Q: What is the target, and where does the binder sit?

A: It is an acylphosphatase from Methanoregulaceae. The binder, a nanobody, covers a helical surface and neighbouring loops. All structures and binding changes here are computational predictions, not observations.

Q: The target sequence is: MKKVLVRVRGRVQGVGFRYFVRDAAMIHGVTGWVKNNPDGSVSVAASGEEGILRDFLQDLWAKDDPIIRVNAMHTEWHDADNPGEGFEIRR

The starting nanobody is: QLQLVESGGGLVQAGGSMRLSCAASRNAFIRLAGWHRQAPGKQRELVAKIFGSTTGYADSVKGRFTISRDNTKNTVYLQMNSLKVEDTAVYYCAATVRGSGEDYWGQGTQVTVSS

The two are predicted to dock like this:
């Protein structure tokens, strides 16, 4: 069981990216949250098995989305304690 | 309000095949989609789901059912092969769309598999 903390930069606010991340989390069965940051980036926390998390992270690039544009992603990996339930969009 | 419209259901013999379709009632980009089913007296269960190129299946249908989508028609499909009597249920399409945080559901289509 692993956890990732991710900071995503690009055209990622005001373009539905948090909904996109929630949908990606739901397909992979990862738990966590996503939120907008004041500097225009987006933070994502996700917990699950490492292989599942790596596939989830690949989807976050939103390669096929016509509006969302991810330019950079910084990822920190941690050992997970207990996963939460569900995946939420935070303020 | 956006509606999802299922089609393709009906009666089929065991061992047969059937393809269900799900389309949005107006132009909308389907993002996460899934098929669920509910047999009489049972709870609704997820059958298959798709997001981009990523798919997932219930164990009971792996290898027999294939979910796919056609972005040019904004349509999601469920190809059901090697059908069994226990596949008999009302099948529902569910989806999210770009620009909305809401889940949308279709009205359901009956699939009946006879022995």
């Amino acid at each position: 069981m692993k956890k990732v903390l991710v900071r995503v930069r690009g055209r990622v606010q005001g373009v539905g990216f948090r909904y996109f991340v929630r949908d990606a989390a739901m397909i992979h069965g990862v738990t966590g949250w996503v939120k907008n940051n004041p500097d225009g980036s987006v933070s994502v926390a996700a917990s699950g098995e490492e292989g599942i998390l790596r596939d989830f992270l690949q989807d976050l690039w939103a390669k096929d989305d016509p509006i969302i544009r991810v330019n950079a992603m910084h990822t920190e990996w941690h050992d997970a304690d207990n996963p939460g339930e569900g995946f939420e969009i935070r303020r | 309000q956006l509606q999802l419209v299922e089609s393709g259901g009906g009666l089929v013999q065991a061992g047969g095949s059937m393809r269900l379709s799900c389309a949005a009632s107006r132009n909308a980009f389907i993002r996460l989609a899934g098929w669920h089913r509910q047999a009489p007296g049972k709870q609704r269960e997820l059958v298959a789901k798709i997001f981009g190129s990523t798919t997932g299946y219930a164990d009971s249908v792996k290898g027999r059912f294939t979910i796919s989508r056609d972005n040019t028609k904004n349509t999601v499909y469920l190809q059901m092969n090697s059908l069994k009597v226990e596949d008999t249920a009302v099948y529902y399409c569910a989806a999210t769309v770009r620009g909305s945080g809401e889940d949308y559901w279709g009205q359901g289509t009956q699939v009946t598999v006879s022995s």

Numbering each chain sequentially, without an antibody scheme, how do they meet?

A: In the binder's CDR1, R31 rests against target F20 and D23 and forms a salt bridge with D65, while L32 meets D23, M26 and I27. In CDR2, F51 lies across target F20, D23, A24, I27 and D59. Binder K49 and T54 touch I27, and K49 hydrogen-bonds to the M26 backbone. In CDR3, T96 hydrogen-bonds to target D23, R98 touches P66, and the G101 backbone hydrogen-bonds to R22.

Q: Each trial alters the best binder so far, the parent sequence. What does R31->G + S100->E + G101->P do?

A: It is predicted to impair binding and is dropped. Glycine removes the side chain that paired with target D65, and proline constrains the backbone that met R22. The model cannot place this variant reliably, so either explanation is tentative.

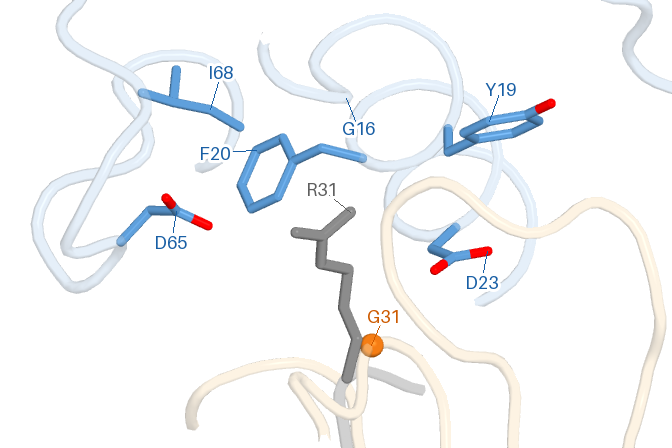
R31->G overlaid on the parent's pose, with the old side chain gray, the new residue orange, and target residues including F20, D23 and D65 blue. Dashes in these pictures mark polar contacts in a single prediction; the text counts only contacts that most of the models share.

Q: What about G56->K?

A: Predicted binding is far stronger, and this becomes the parent sequence. Glycine made no lasting contact, whereas lysine reaches target I27, plausibly using its hydrocarbon stem. Binder R31 also switches its salt bridge from target D65 to D23, which may contribute.

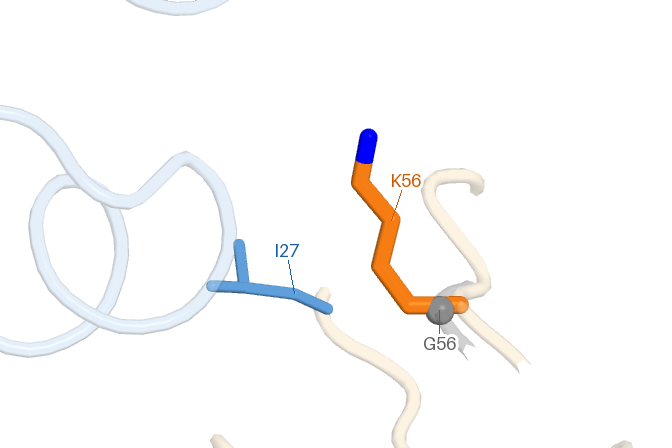
G56->K beside target I27.

Q: And S100->L?

A: It scores below the parent sequence. Serine grazed target Y19 and R22, and leucine only grazes Y19, finding little use for its hydrophobic bulk. Binder R31 also swings back from D23 to D65.

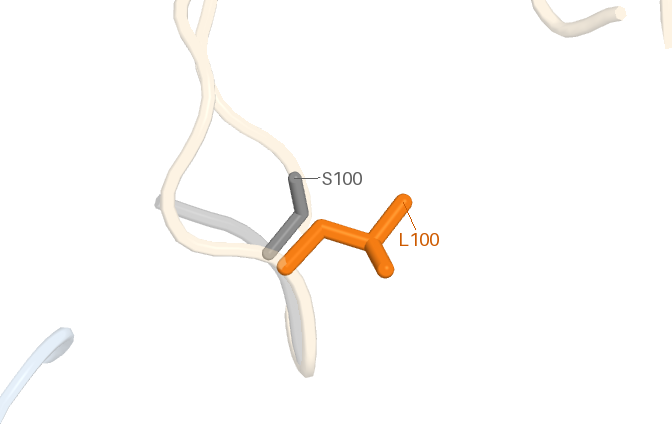
S100->L, with no target residue near enough to draw.

Q: How does T54->G + R98->F fare?

A: It is far less likely to bind, by the model, and its placement is uncertain. In the parent sequence, T54 touches target I27 and H28 and hydrogen-bonds to D59, while R98 pairs with D65 and lies along P66 and I67. Neither new side chain can make those polar bonds, but their separate costs are unknown.

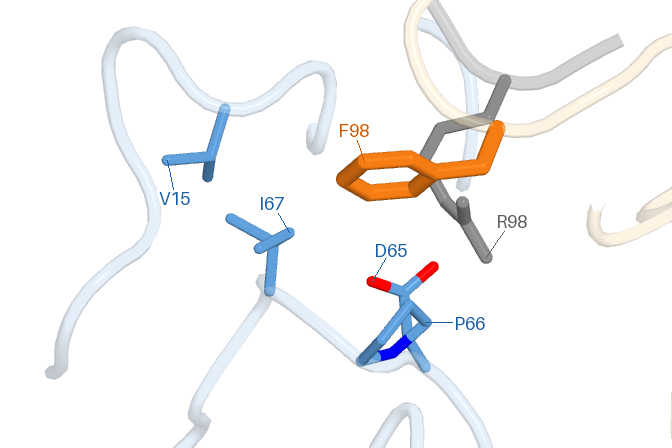
R98->F near target V15, D65, P66 and I67.

Q: What happens with R31->Y + G99->D?

A: Predicted binding is far weaker. Tyrosine touches target F20 and D65 but gives up the D23 salt bridge. Binder T96 also loses its hydrogen bond to D23, and K49 its contact with I27. Position 99 stays out of steady contact. Leaving D23 without these partners may be costly, as may adding negative charge near an acidic site.

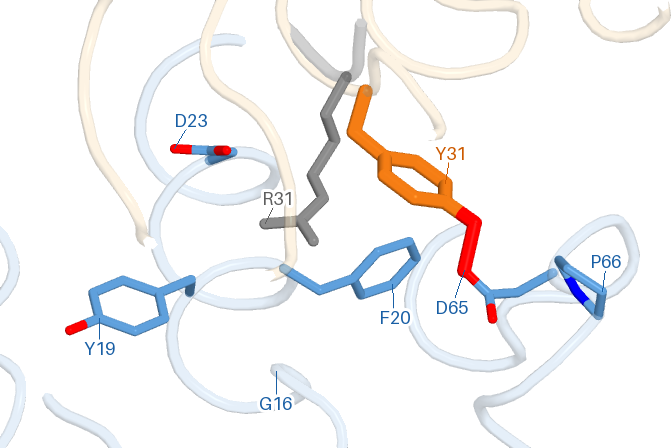
R31->Y among target Y19, F20, D23 and D65.

Q: And I50->V?

A: It scores about level, so the parent sequence stays. Both side chains only skim target I27, so the shorter one probably has little to lose.

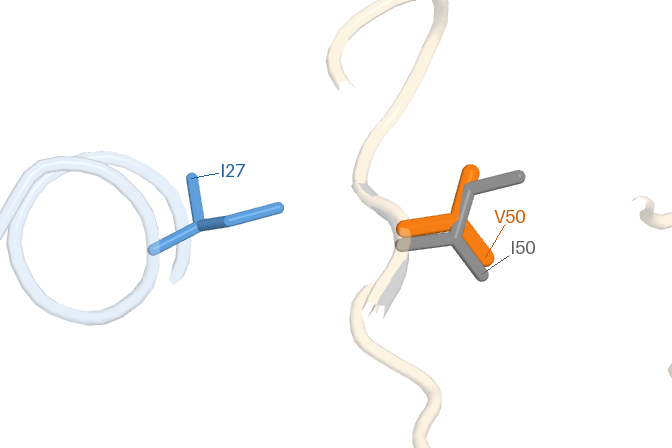
I50->V beside target I27.

Q: What does L32->Y + K49->V do?

A: It is predicted to impair binding. Position 32 still meets target D23, M26 and I27, and position 49 still meets I27, so the contacts do not explain the decline.

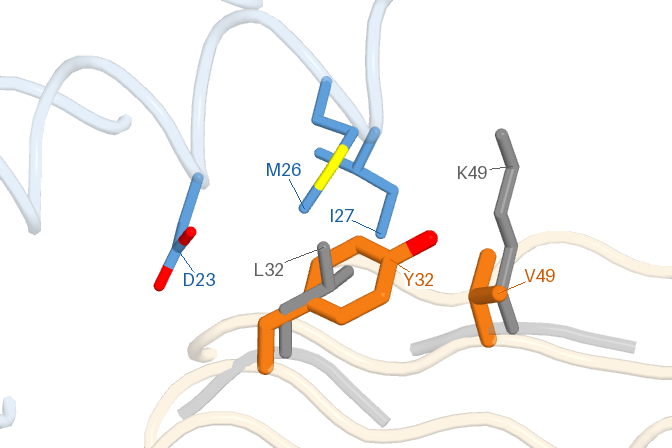
L32->Y + K49->V with target D23, M26 and I27.

Q: How about R98->K?

A: It scores below the parent sequence. Lysine keeps the salt bridge to target D65 but loses contact with P66 and I67, and binder R31 shifts from D23 to D65. Charge alone seems insufficient here, and arginine's longer reach and flat tip may fit this loop better.

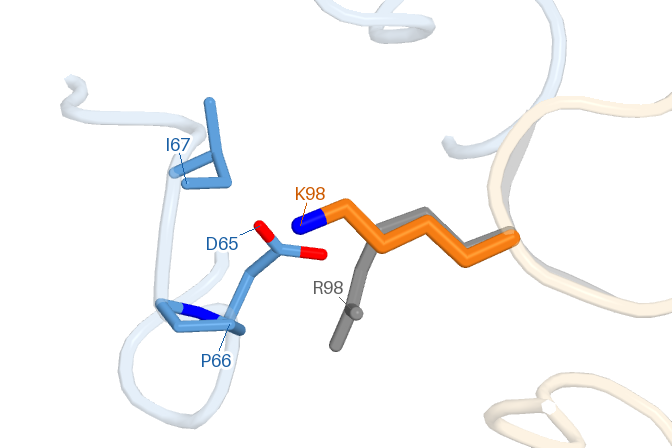
R98->K near target D65, P66 and I67.

Q: What comes of R31->L + F51->I?

A: Predicted binding is far weaker, with no dependable docked arrangement. Leucine cannot form a salt bridge with target D23, and isoleucine lacks the broad ring that spanned F20, A24 and I27. Either loss could matter.

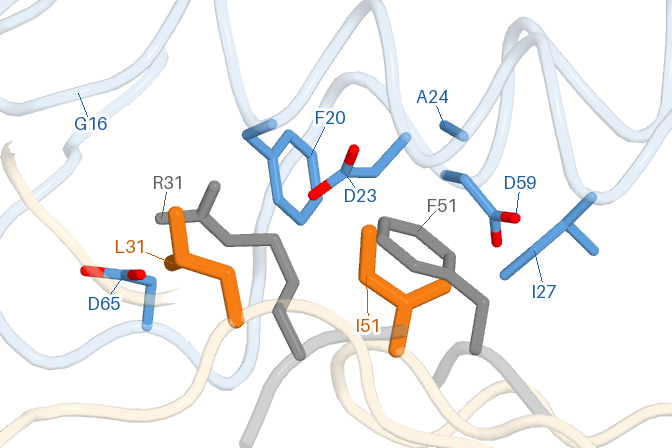
R31->L + F51->I with target F20, D23, A24, I27 and D59.

Q: And R31->V + D103->F?

A: The pair is predicted to improve binding, and both are carried forward. Valine gives up the salt bridge and the contact with target Y19 but sits against F20 and D23. Phenylalanine reaches target M26, where aspartate had no stable contact. Aromatic rings suit methionine, though this trial does not isolate either replacement.

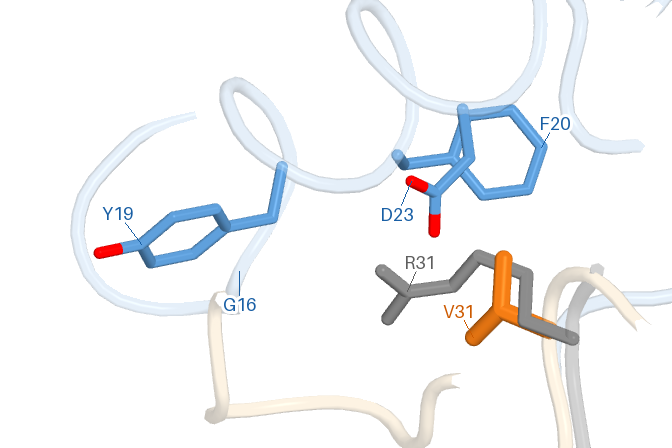
R31->V near target G16, Y19, F20 and D23.

Q: What does V31->Q do?

A: It scores above the parent sequence and takes its place. Glutamine keeps the contact with target F20 and hydrogen-bonds to D23, which valine's side chain cannot do. Binder R98 also gains a hydrogen bond to the target's V15 backbone. An amide seems well suited to a spot where an aromatic ring adjoins a carboxylate.

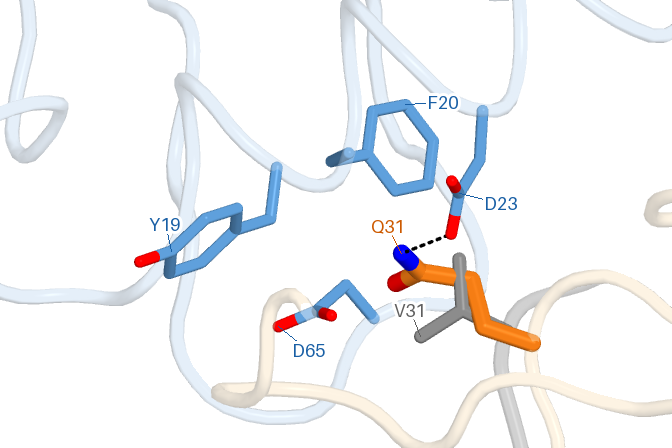
V31->Q among target Y19, F20, D23 and D65.

Q: How does Q31->G + G101->P + F103->T fare?

A: Predicted binding is about unchanged, and the parent sequence stays. Position 31 loses its hold on target F20 and D23, position 101 its bond to R22, and position 103 its contact with M26. The binder's S100 backbone now bonds to R22 and R98 reaches G16. These may compensate, but the contacts do not fully explain the tie.

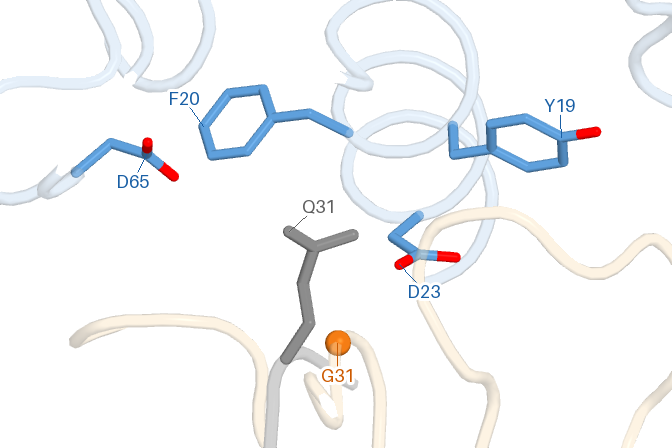
Q31->G near target Y19, F20, D23 and D65.

Q: And Q31->G alone?

A: It is less likely to bind, by the model. Glycine loses the contact with target F20 and the hydrogen bond to D23. Binder F51 leaves D59, and R98 leaves V15 and P66 while gaining G16. The same replacement was tolerated alongside the CDR3 changes, which apparently offset its cost.

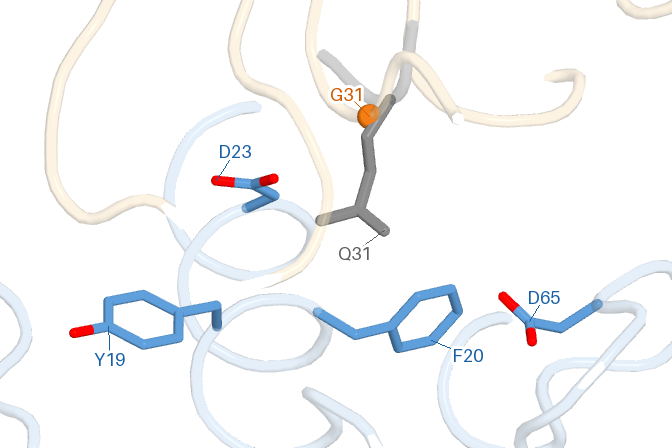
Q31->G with target Y19, F20, D23 and D65.

Q: What about G101->V?

A: Predicted binding is weaker. Valine gains contact with target Y19 but loses the backbone hydrogen bond to R22. That bond may be worth more, since in the proline variant that scored level, binder S100 supplied a substitute.

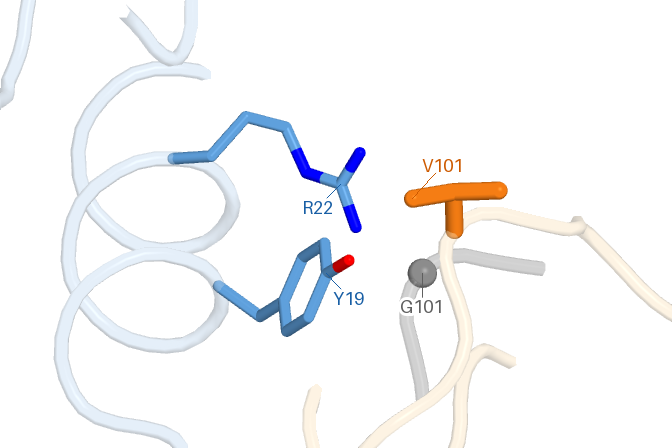
G101->V beside target Y19 and R22.

Q: What happens with K56->L + G99->F?

A: It scores about level and is not kept. Position 56 only brushes target I27 either way. Glycine 99 grazed Y19, whereas phenylalanine settles against V15 and G16. Binder Q31 gains contacts with Y19 and D23, but R98 loses P66 and I67, so the changes may cancel.

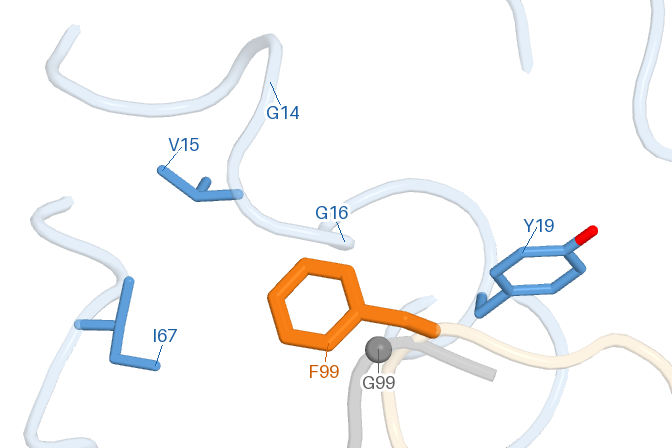
G99->F near target V15, G16, Y19 and I67.

Q: And K56->I?

A: Predicted binding is much the same, so lysine stays. Both residues lightly touch target I27, suggesting that the earlier gain over glycine does not require a positive charge.

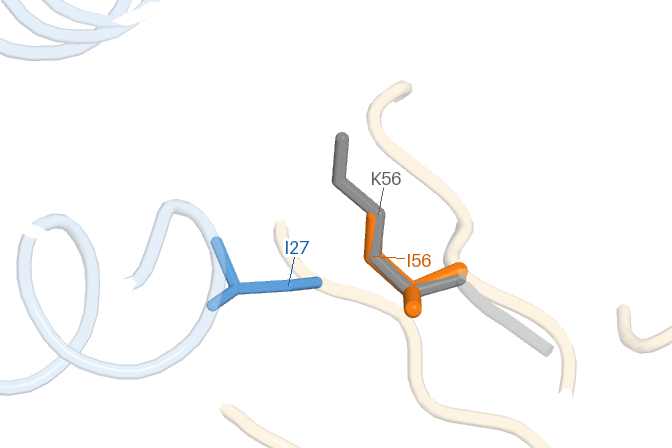
K56->I beside target I27.

Q: What does I50->W + T54->Y do?

A: It scores far below the parent sequence, and the model finds no reliable placement. I50 skimmed target I27, while T54 sat against I27 and H28. Large aromatic rings may crowd this surface or distort CDR2.

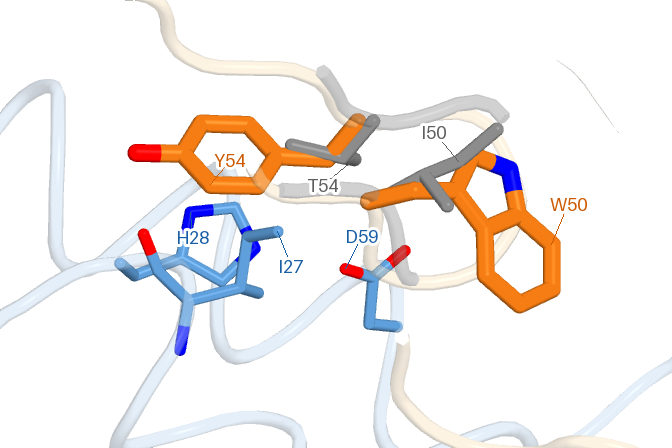
I50->W + T54->Y overlaid on the parent's pose, near target I27, H28 and D59.

Q: How about F29->I + I30->L + S100->E?

A: It is predicted to improve binding, and all three are kept. Position 29 loses a faint touch on target D64, position 30 still has no steady contact, and position 100 still only grazes Y19 and R22. Glutamate might be attracted to R22, but the contacts leave the gain unexplained.

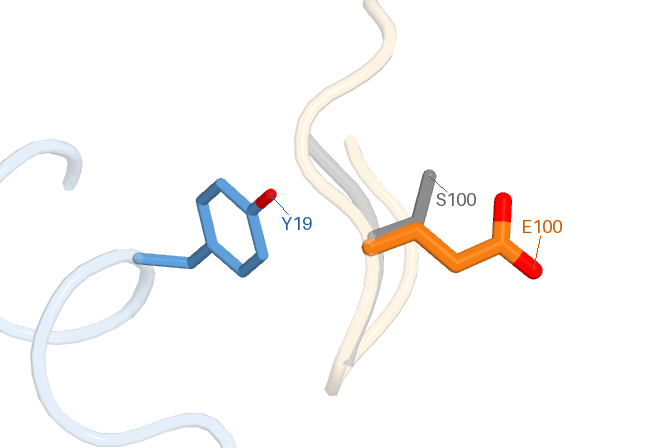
S100->E beside target Y19.

Q: Which design comes out best overall?

A: That variant does, and its sequence is: QLQLVESGGGLVQAGGSMRLSCAASRNAILQLAGWHRQAPGKQRELVAKIFGSTTKYADSVKGRFTISRDNTKNTVYLQMNSLKVEDTAVYYCAATVRGEGEFYWGQGTQVTVSS

It carries F29->I + I30->L + R31->Q + G56->K + S100->E + D103->F. Its predicted binding is far stronger than the starting design's, and its interface is modelled with confidence.

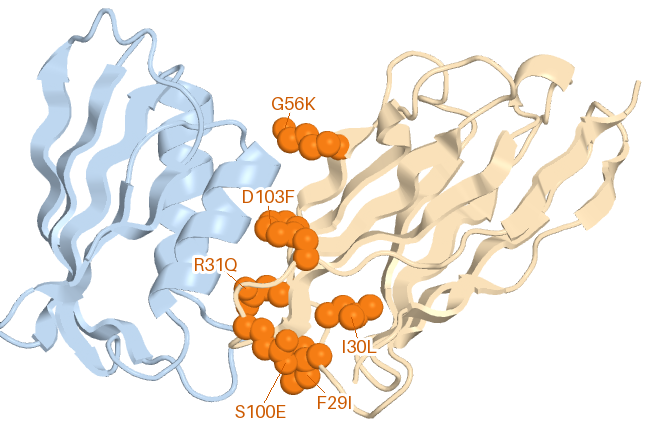
The final complex, with the target pale blue, the binder pale orange, and side chains that differ from the start as orange spheres.

Q: What does this target want from a binder?

A: The predictions favor hydrophobic cover for target F20, M26 and I27, with polar partners for D23. Binder L32, F51 and F103 supply much of the cover, supported by K49, T54 and a side chain at 56, where lysine and isoleucine do similarly well. Glutamine at 31 and threonine at 96 hydrogen-bond to D23. Arginine at 98 combines a salt bridge to target D65 with contact along P66 and I67, and glycine at 101 offers its backbone to R22.

They disfavor lysine at 98, leucine at 100, valine at 101 and glycine alone at 31. Paired replacements also suggest caution about removing the ring at 51 or adding bulky aromatics at 31, 32, 50, 54 or 98.